# Reshaping a nanobody against a nuclear transport factor 2 family protein

Our subject was a patch of surface on a nuclear transport factor 2 family protein, where helices, strands and loops brought together aromatic and aliphatic side chains and a few charged ones. A nanobody covered it, chiefly with its third complementarity-determining loop, CDR3.

The target sequence: MSTLNEQQAAEQLLSGYAEVLNAANTALIPSFYTHDGAFMPDGFKTLTKKDLDNAGGKYLKNTGFKIKYAIISVTITPEYTFIDATAQTTAVSVGKKEEANLSSRDFFVLRKEGSDWKIFRYLFNRTQN

The starting nanobody: QVQLVETGGGLVQPGGSLRLSCTASGFTFSKRYMRWVRQAPGKGLEWLSGISGSGGSTTYADSVKGRFTISRDNAKNTLYLQMNSLQPDDTAVYFCAAIDGDDDDIFALIFGRDYWGQGTQVTVSS

This is the structural model for those sequences.
């Protein structure tokens, strides 16, 4: 019973994260992370929660960026939740007027802060595009 | 419309030098992270060097570090690549590249696609 509720909460966190990105509402991104959380995008330096405080939304808005996650598995423990996922992103390059699509493997480690699951580590690597 | 036009390529002997230029229009050049990439015959694109919009931060691939110098003149909307100690395996078409978005936009840096001009040919042979 509580494990099912925890799985639904973790899934809702991931969908909420996608909604923030899809709305280019990047001011809300840091709120998804633990105080010591980190984002590790493919081919880029690790970004702390503080680094994400300064993220702008201009690129996401100007390209019409959309991301959709597909969850492969959710593993819940008392302290951590692990989400294996894939993602599909779409955007239209403003300079080239050309669609840019990307597939990735995405891995989330969640940890509770208070009663809320938050992102402790999120990394992805690009798959074939 | 964004345009990037590379010039300054040519034929040079091993050990020689060339300076490439890239003139940019259609975007705010001073806010844009810029790069040089090359494509040797029959090979994929190779990243060489990058520079922040202000010019204050530069990076280099190990293969060119110490031989190539990236710079920019924001008043002229021009990017440069000074290439010294050229060797035959530096033969390639050289492109300047920009990404979609300003260089202080983390998501542009993570997800932005490069766009580039038509390139300029550099040939190193005796």
């Amino acid at each position: 019973m509580s494990t099912l509720n925890e799985q639904q909460a973790a899934e809702q966190l991931l969908s909420g994260y996608a909604e923030v990105l899809n709305a280019a509402n990047t001011a809300l991104i840091p709120s998804f992370y633990t105080h010591d959380g980190a984002f590790m995008p493919d081919g880029f330096k690790t970004l702390t929660k503080k680094d994400l405080d300064n993220a702008g939304g201009k690129y996401l808005k100007n390209t019409g960026f959309k991301i959709k996650y597909a969850i492969i598995s959710v593993t819940i423990t008392p302290e951590y939740t692990f989400i294996d996922a894939t993602a599909q992103t779409t955007a239209v390059s403003v300079g080239k007027k050309e669609e840019a699509n990307l597939s990735s493997r995405d891995f989330f480690v969640l940890r509770k802060e208070g009663s809320d699951w938050k992102i402790f580590r999120y990394l992805f690597n690009r798959t074939q595009n | 419309q964004v345009q990037l036009v590379e010039t300054g390529g040519g034929l040079v002997q091993p050990g020689g030098s060339l300076r490439l230029s890239c003139t940019a229009s259609g975007f705010t050049f001073s806010k844009r992270y810029m790069r040089w990439v090359r494509q040797a015959p029959g090979k994929g694109l190779e990243w060489l060097s990058g520079i922040s919009g202000s010019g204050g931060s530069t990076t280099y691939a190990d293969s060119v570090k110490g031989r190539f110098t990236i710079s920019r003149d924001n008043a002229k909307n021009t990017l440069y690549l000074q290439m010294n100690s050229l060797q035959p395996d530096d033969t390639a078409v050289y492109f300047c590249a920009a990404i979609d978005g300003d260089d202080d936009d983390i998501f542009a840096l993570i997800f932005g696609r490069d766009y580039w001009g038509q390139g300029t040919q550099v040939t190193v042979s005796s």

Every structure and change in binding here was computed, and none was measured. Residues were numbered sequentially along each chain, without an antibody scheme. Each mutant was made from the best design so far, and substitutions lay in the nanobody's CDR3 unless noted.

## 1. p.Gly112Asn and p.Arg113Asn

We began with Gly112, which grazed target Tyr59, and Arg113, which rested on target Ala100 and hydrogen-bonded to the backbone of target Asn101. Introducing asparagine at both was a predicted setback for binding. Asn112 settled against Tyr59, but Asn113 found no steady partner, and binder Asp100 and Phe111 each lost a hydrogen bond. Those losses probably outweighed the gain.

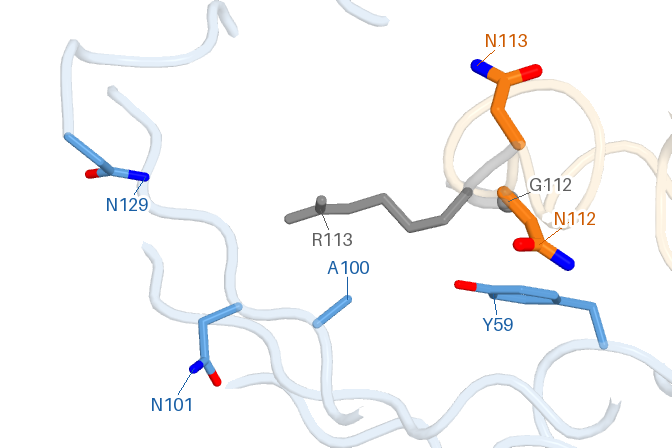
Here are p.Gly112Asn and p.Arg113Asn, old side chains in gray and new in orange, with target Tyr59, Ala100 and Asn101 in blue. The close-ups each come from a single predicted structure, whose polar contacts are dashed; the text follows the consensus of the predictions, so the two can differ.

## 2. p.Asp102Gly and p.Phe111Asp

Asp102 formed a salt bridge with target Lys58, while Phe111 lay among target Tyr59, Phe65 and Phe124. As for this mutant, it was predicted to bind far more loosely. No reliable pose emerged. Burying a charge among aromatic rings was plausibly costly, though removing the salt bridge may also have mattered.

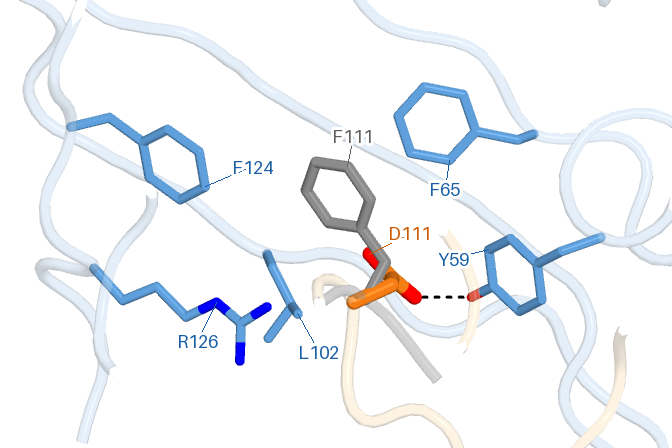
This is p.Phe111Asp beside target Tyr59, Phe65 and Phe124.

## 3. p.Ala108Ser, p.Ile110Phe and p.Phe111His

Ala108 touched target Tyr59, Ile110 touched target Pro41 and Phe44, and Phe111 occupied that same aromatic cluster. With all three replaced, predicted binding pointed steeply downward. The complex could not be modelled with confidence, leaving both added bulk and added polarity as suspects.

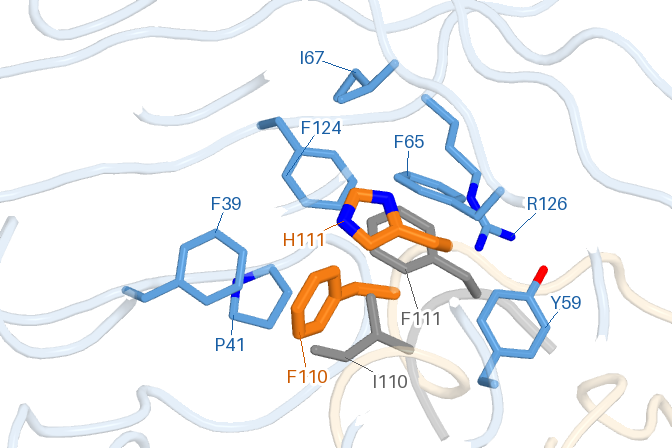
We see p.Ile110Phe and p.Phe111His with target Phe39, Pro41, Tyr59, Phe65 and Phe124.

## 4. p.Asp105Gln and p.Ala108Val

Asp105 hydrogen-bonded to the backbone of target Lys58 and Tyr59 and, like Ala108, leaned on that tyrosine. This mutant's computed affinity decreased. Its placement was uncertain; losing a carboxylate suited to backbone amides was one possible cause, and crowding by the branched valine another.

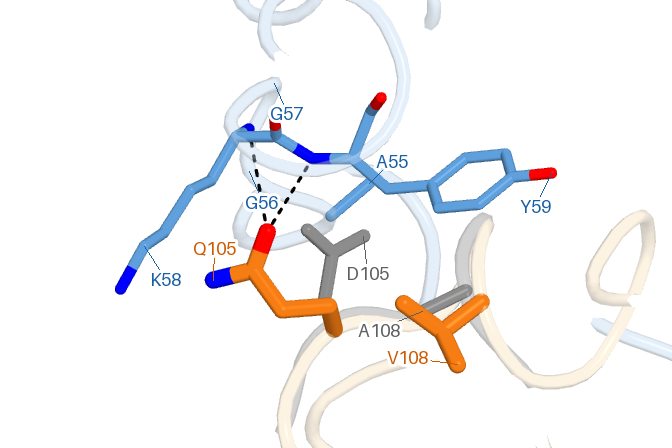
Target residues Ala55 through Tyr59 accompany p.Asp105Gln and p.Ala108Val.

## 5. p.Asp100Tyr

Binder Asp100 touched target Tyr59 and hydrogen-bonded to the target's Ser93 and the backbone of its Val94 and Gly95. Putting tyrosine here set predicted binding back. There was no trustworthy pose, but a bulky ring presumably could not reproduce that compact polar network.

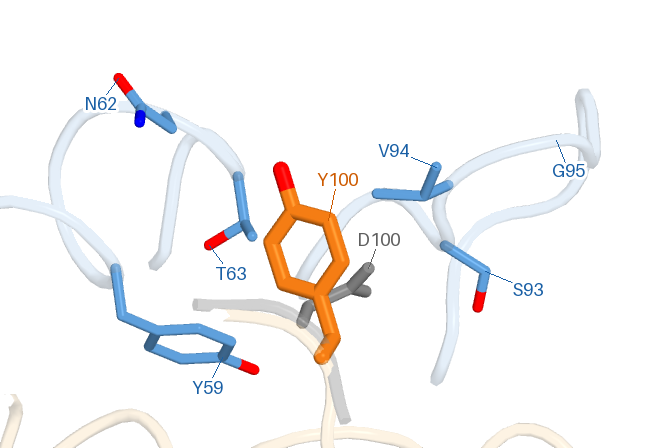
Here p.Asp100Tyr appears with target Tyr59, Ser93, Val94 and Gly95.

## 6. p.Phe107Trp and p.Leu109Ile

Phe107 sat in a hydrophobic pocket of target Leu21, Thr26, Ile29, Ala55, Tyr59 and Leu60, while Leu109 met target Phe44. With this pair, the nanobody was expected to bind more tightly, and it became the best design so far.

Trp107 gave up Tyr59 but reached target Phe39 and Leu52 and hydrogen-bonded to the backbone of target Gly56. Ile109 kept Phe44, and binder Ile110 shifted onto target Phe39 and Phe124. The larger indole, with its hydrogen-bond donor, may have suited the pocket, although neither substitution was tested alone.

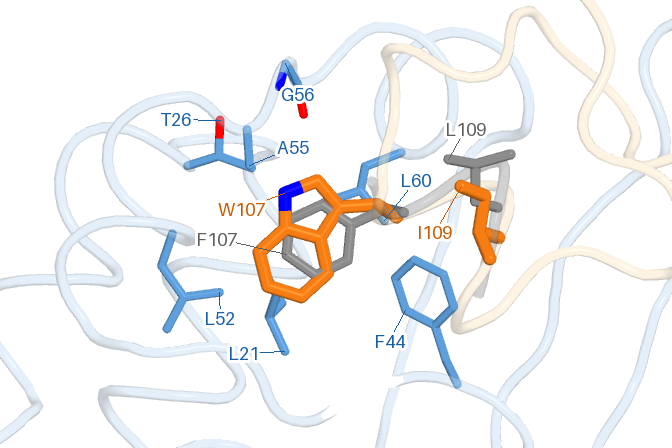
These are p.Phe107Trp and p.Leu109Ile with target Leu21, Phe44, Leu52, Gly56 and Leu60.

## 7. p.Asp105Arg

Asp105 still held the backbone of target Lys58 and Tyr59. With arginine there, the direction of predicted binding was downward. Arg105 touched Tyr59 but made neither hydrogen bond, probably because a donor had replaced an acceptor.

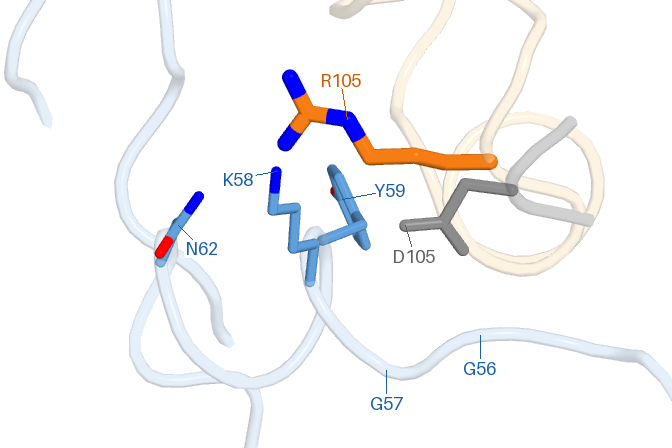
This view shows p.Asp105Arg near target Gly57, Lys58 and Tyr59.

## 8. p.Ile110Trp

Ile110 nestled against target Phe39, Pro41 and Phe124, its backbone hydrogen-bonded to target Arg126. The tryptophan mutant's modelled affinity fell sharply. No convincing arrangement was found, suggesting that this hydrophobic site had no room for an indole.

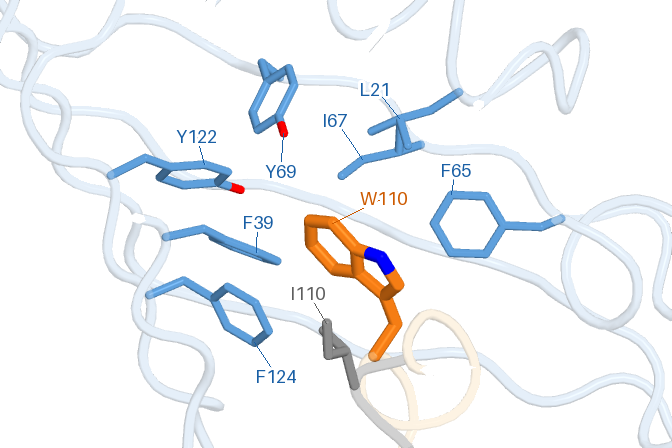
We see p.Ile110Trp among target Phe39, Phe65 and Phe124.

## 9. p.Asp105Glu

Next, Asp105, the partner of the target backbone at Lys58 and Tyr59, grew by one methylene. In this binder, glutamate was a predicted improvement, and it was carried forward. Glu105 kept both hydrogen bonds and added one to the backbone of target Gly57. Longer reach with the same charge apparently let it engage more of this loop-to-helix junction.

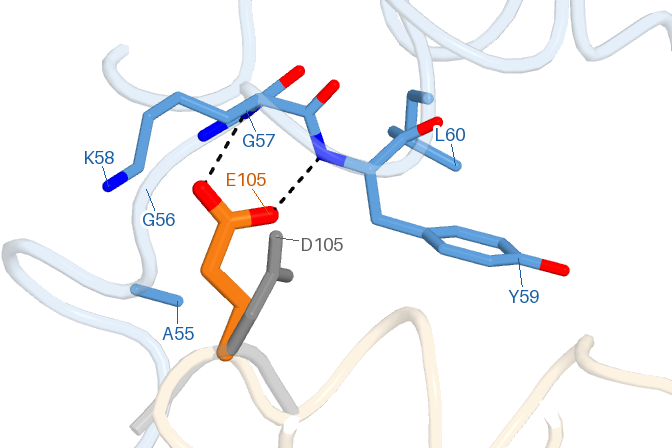
Here is p.Asp105Glu alongside target Gly56, Gly57, Lys58 and Tyr59.

## 10. p.Gly112Pro

The backbone of Gly112 now hydrogen-bonded to target Arg126. As for proline here, the prediction was much looser binding. The pose was unresolved, but proline lacks an amide hydrogen and restricts the backbone. Together with the earlier asparagine mutant, this hinted that the loop relied on glycine's flexibility.

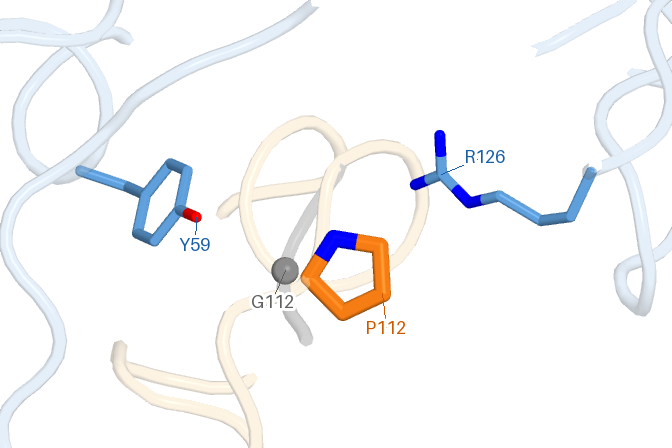
Target Tyr59 and Arg126 are drawn with p.Gly112Pro.

## 11. p.Thr59Val, p.Asp104Tyr and p.Ile110Glu

Binder Thr59, in CDR2, touched target Lys45; Asp104 formed a salt bridge with target Lys58; and Ile110 filled its hydrophobic site. Taken together, these substitutions sent computed binding far downward. No dependable pose remained. A buried glutamate seemed a likely liability, but its effect could not be separated from the other two.

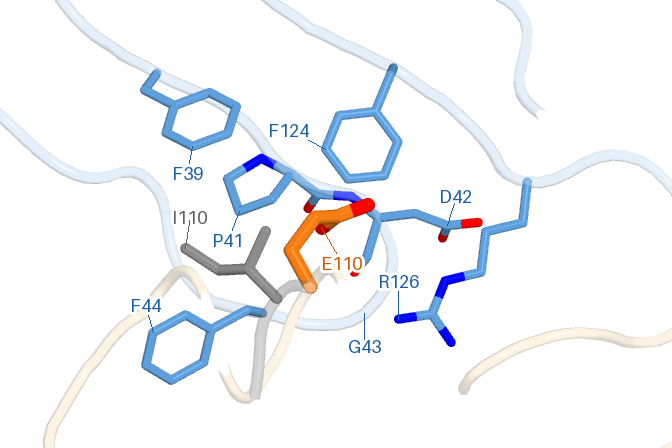
With the mutant laid onto the earlier design's pose, p.Ile110Glu appears beside target Phe39, Pro41, Phe124 and Arg126.

## 12. p.Ile106Tyr

Ile106 lay against target Phe44 and Ala55. The tyrosine mutant's predicted affinity was roughly maintained, so the best design so far kept isoleucine. Tyr106 added contacts with target Lys45 and Leu47 and hydrogen bonds to Lys45 and Ala55, while binder Asp100 and Trp107 each lost some contacts. The richer local interface did not by itself explain the flat result.

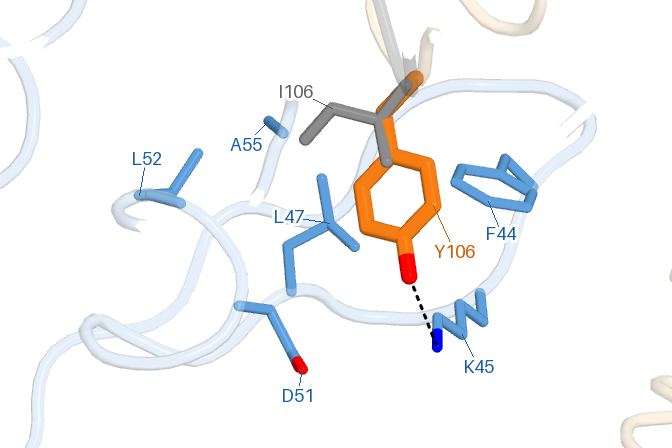
This is p.Ile106Tyr with target Phe44, Lys45, Leu47 and Ala55.

## 13. p.Glu105Tyr, p.Ile110His and p.Arg113Tyr

Glu105 held the target backbone from Gly57 to Tyr59, Ile110 met target Phe39, Pro41 and Phe124, and Arg113 touched target Ala100 and Leu102. Introducing three rings was a major setback for predicted binding. The nanobody could not be placed reliably, perhaps because polar and hydrophobic anchors were disturbed at once.

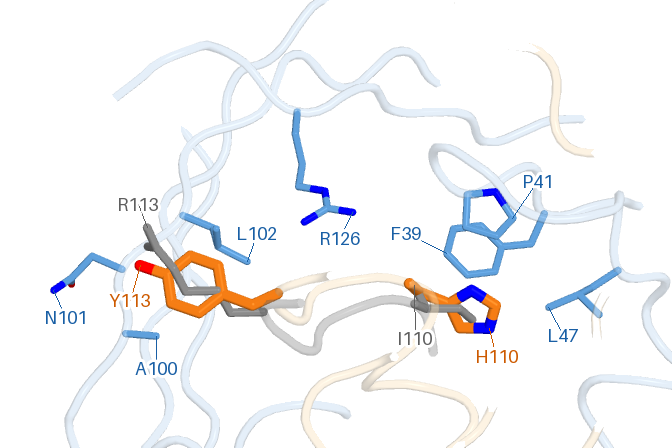
We see p.Ile110His and p.Arg113Tyr with target Phe39, Pro41, Ala100 and Leu102.

## 14. p.Ile106Tyr and p.Ala108Leu

Tyrosine again replaced Ile106, beside target Phe44 and Ala55, and leucine replaced Ala108, beside target Tyr59. This combination was predicted to bind more tightly and became the best design so far.

Tyr106 repeated its earlier contacts, Leu108 rested on Tyr59, and binder Phe111 gained contact with that ring too. Since tyrosine alone had been neutral, leucine appeared to make the difference, at least alongside Tyr106, perhaps by covering more of Tyr59.

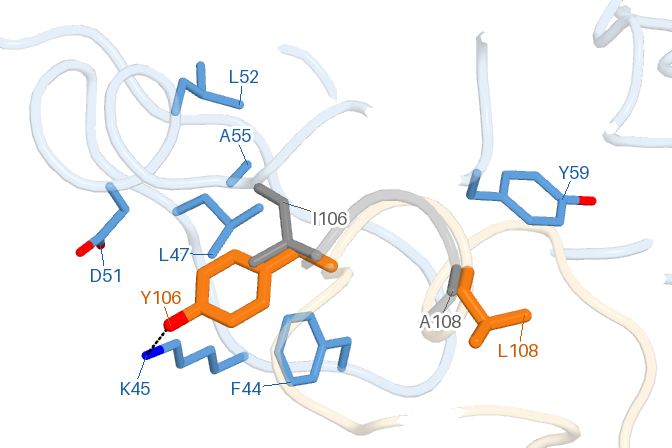
Here are p.Ile106Tyr and p.Ala108Leu with target Phe44, Lys45, Ala55 and Tyr59.

## 15. p.Glu105Leu and p.Trp107Phe

Glu105 bonded to the target backbone from Gly57 to Tyr59, and Trp107 filled its pocket while bonding to target Gly56. The predicted direction for binding was sharply downward. No credible pose emerged, but neither replacement side chain could make those hydrogen bonds. Phenylalanine had been accommodated in the starting design, which cast suspicion on leucine without isolating it.

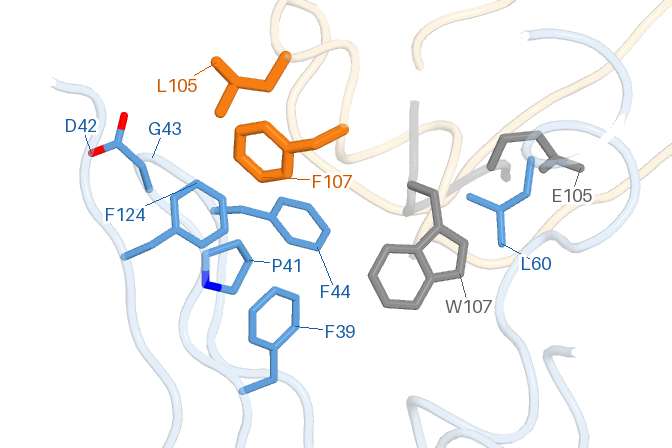
Target Phe39, Pro41, Phe44 and Leu60 appear with p.Glu105Leu and p.Trp107Phe.

## 16. p.Ile99Pro, p.Asp100Gln and p.Glu105Asp

Binder Ile99 had no lasting target contact, Asp100 now bonded only to target Ser93, and Glu105 held the same backbone stretch. This mutant's computed affinity increased, and all three substitutions were kept.

Neither Pro99 nor Gln100 touched the target steadily, and Asp105 bonded to target Lys58 and Tyr59 but no longer to Gly57. The contacts did not explain the gain. Proline might have stiffened the loop in a useful shape, but that remained conjecture.

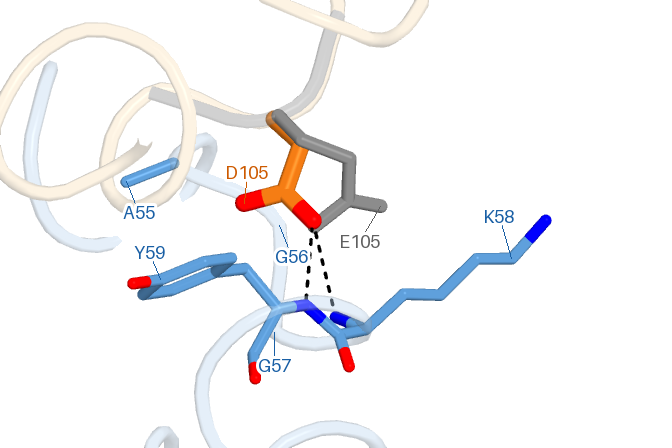
This view shows p.Glu105Asp beside target Gly57, Lys58 and Tyr59.

## 17. p.Asp105Tyr

The restored Asp105 gripped the backbone of target Lys58 and Tyr59. Introduced alone, tyrosine was a large predicted setback. The pose was uncertain, but the result fitted a preference for a carboxylate here.

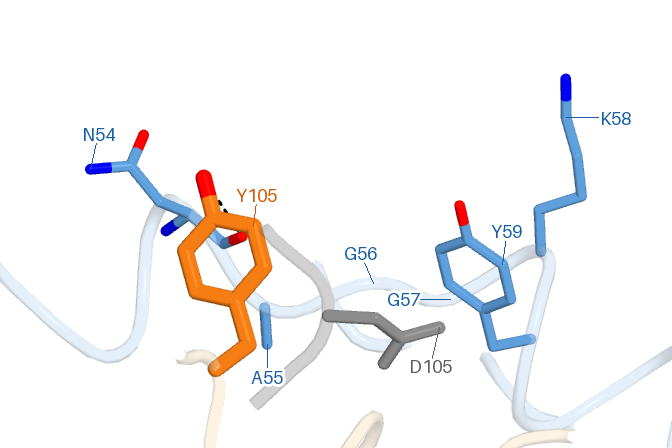
Here is p.Asp105Tyr with target Gly56, Gly57, Lys58 and Tyr59.

## What this target wanted from a binder

The best design overall was mutant 16, predicted to bind far better than the start. It carried p.Ile99Pro, p.Asp100Gln, p.Ile106Tyr, p.Phe107Trp, p.Ala108Leu and p.Leu109Ile.

Its sequence: QVQLVETGGGLVQPGGSLRLSCTASGFTFSKRYMRWVRQAPGKGLEWLSGISGSGGSTTYADSVKGRFTISRDNAKNTLYLQMNSLQPDDTAVYFCAAPQGDDDDYWLIIFGRDYWGQGTQVTVSS

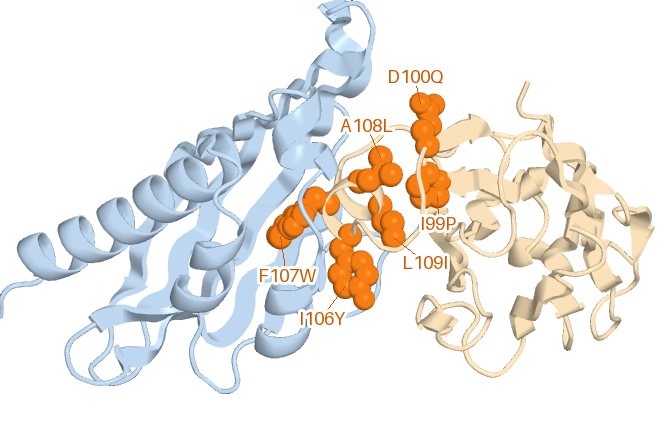
The whole final complex shows the target in pale blue, the binder in pale orange and the side chains that differ from the start as orange spheres.

The predictions favored a hydrophobic run in CDR3: tryptophan at 107 in the pocket around target Leu21 and Leu60, leucine at 108 over target Tyr59, isoleucine at 110 against target Pro41 and Phe124, and phenylalanine at 111 in the aromatic cluster. Binder Tyr106 and Ile109 covered target Phe44, though neither showed a benefit alone. Beside this run, position 105 favored aspartate or glutamate to accept backbone hydrogen bonds.

The predictions argued against removing that acid, putting tryptophan at 110, or placing tyrosine at 100 or proline at 112. Polar or charged residues at 110 and 111 also looked risky, though they were tried only in combinations. Above all, they favored hydrophobic side chains sized to each site, with a carboxylate holding the edge.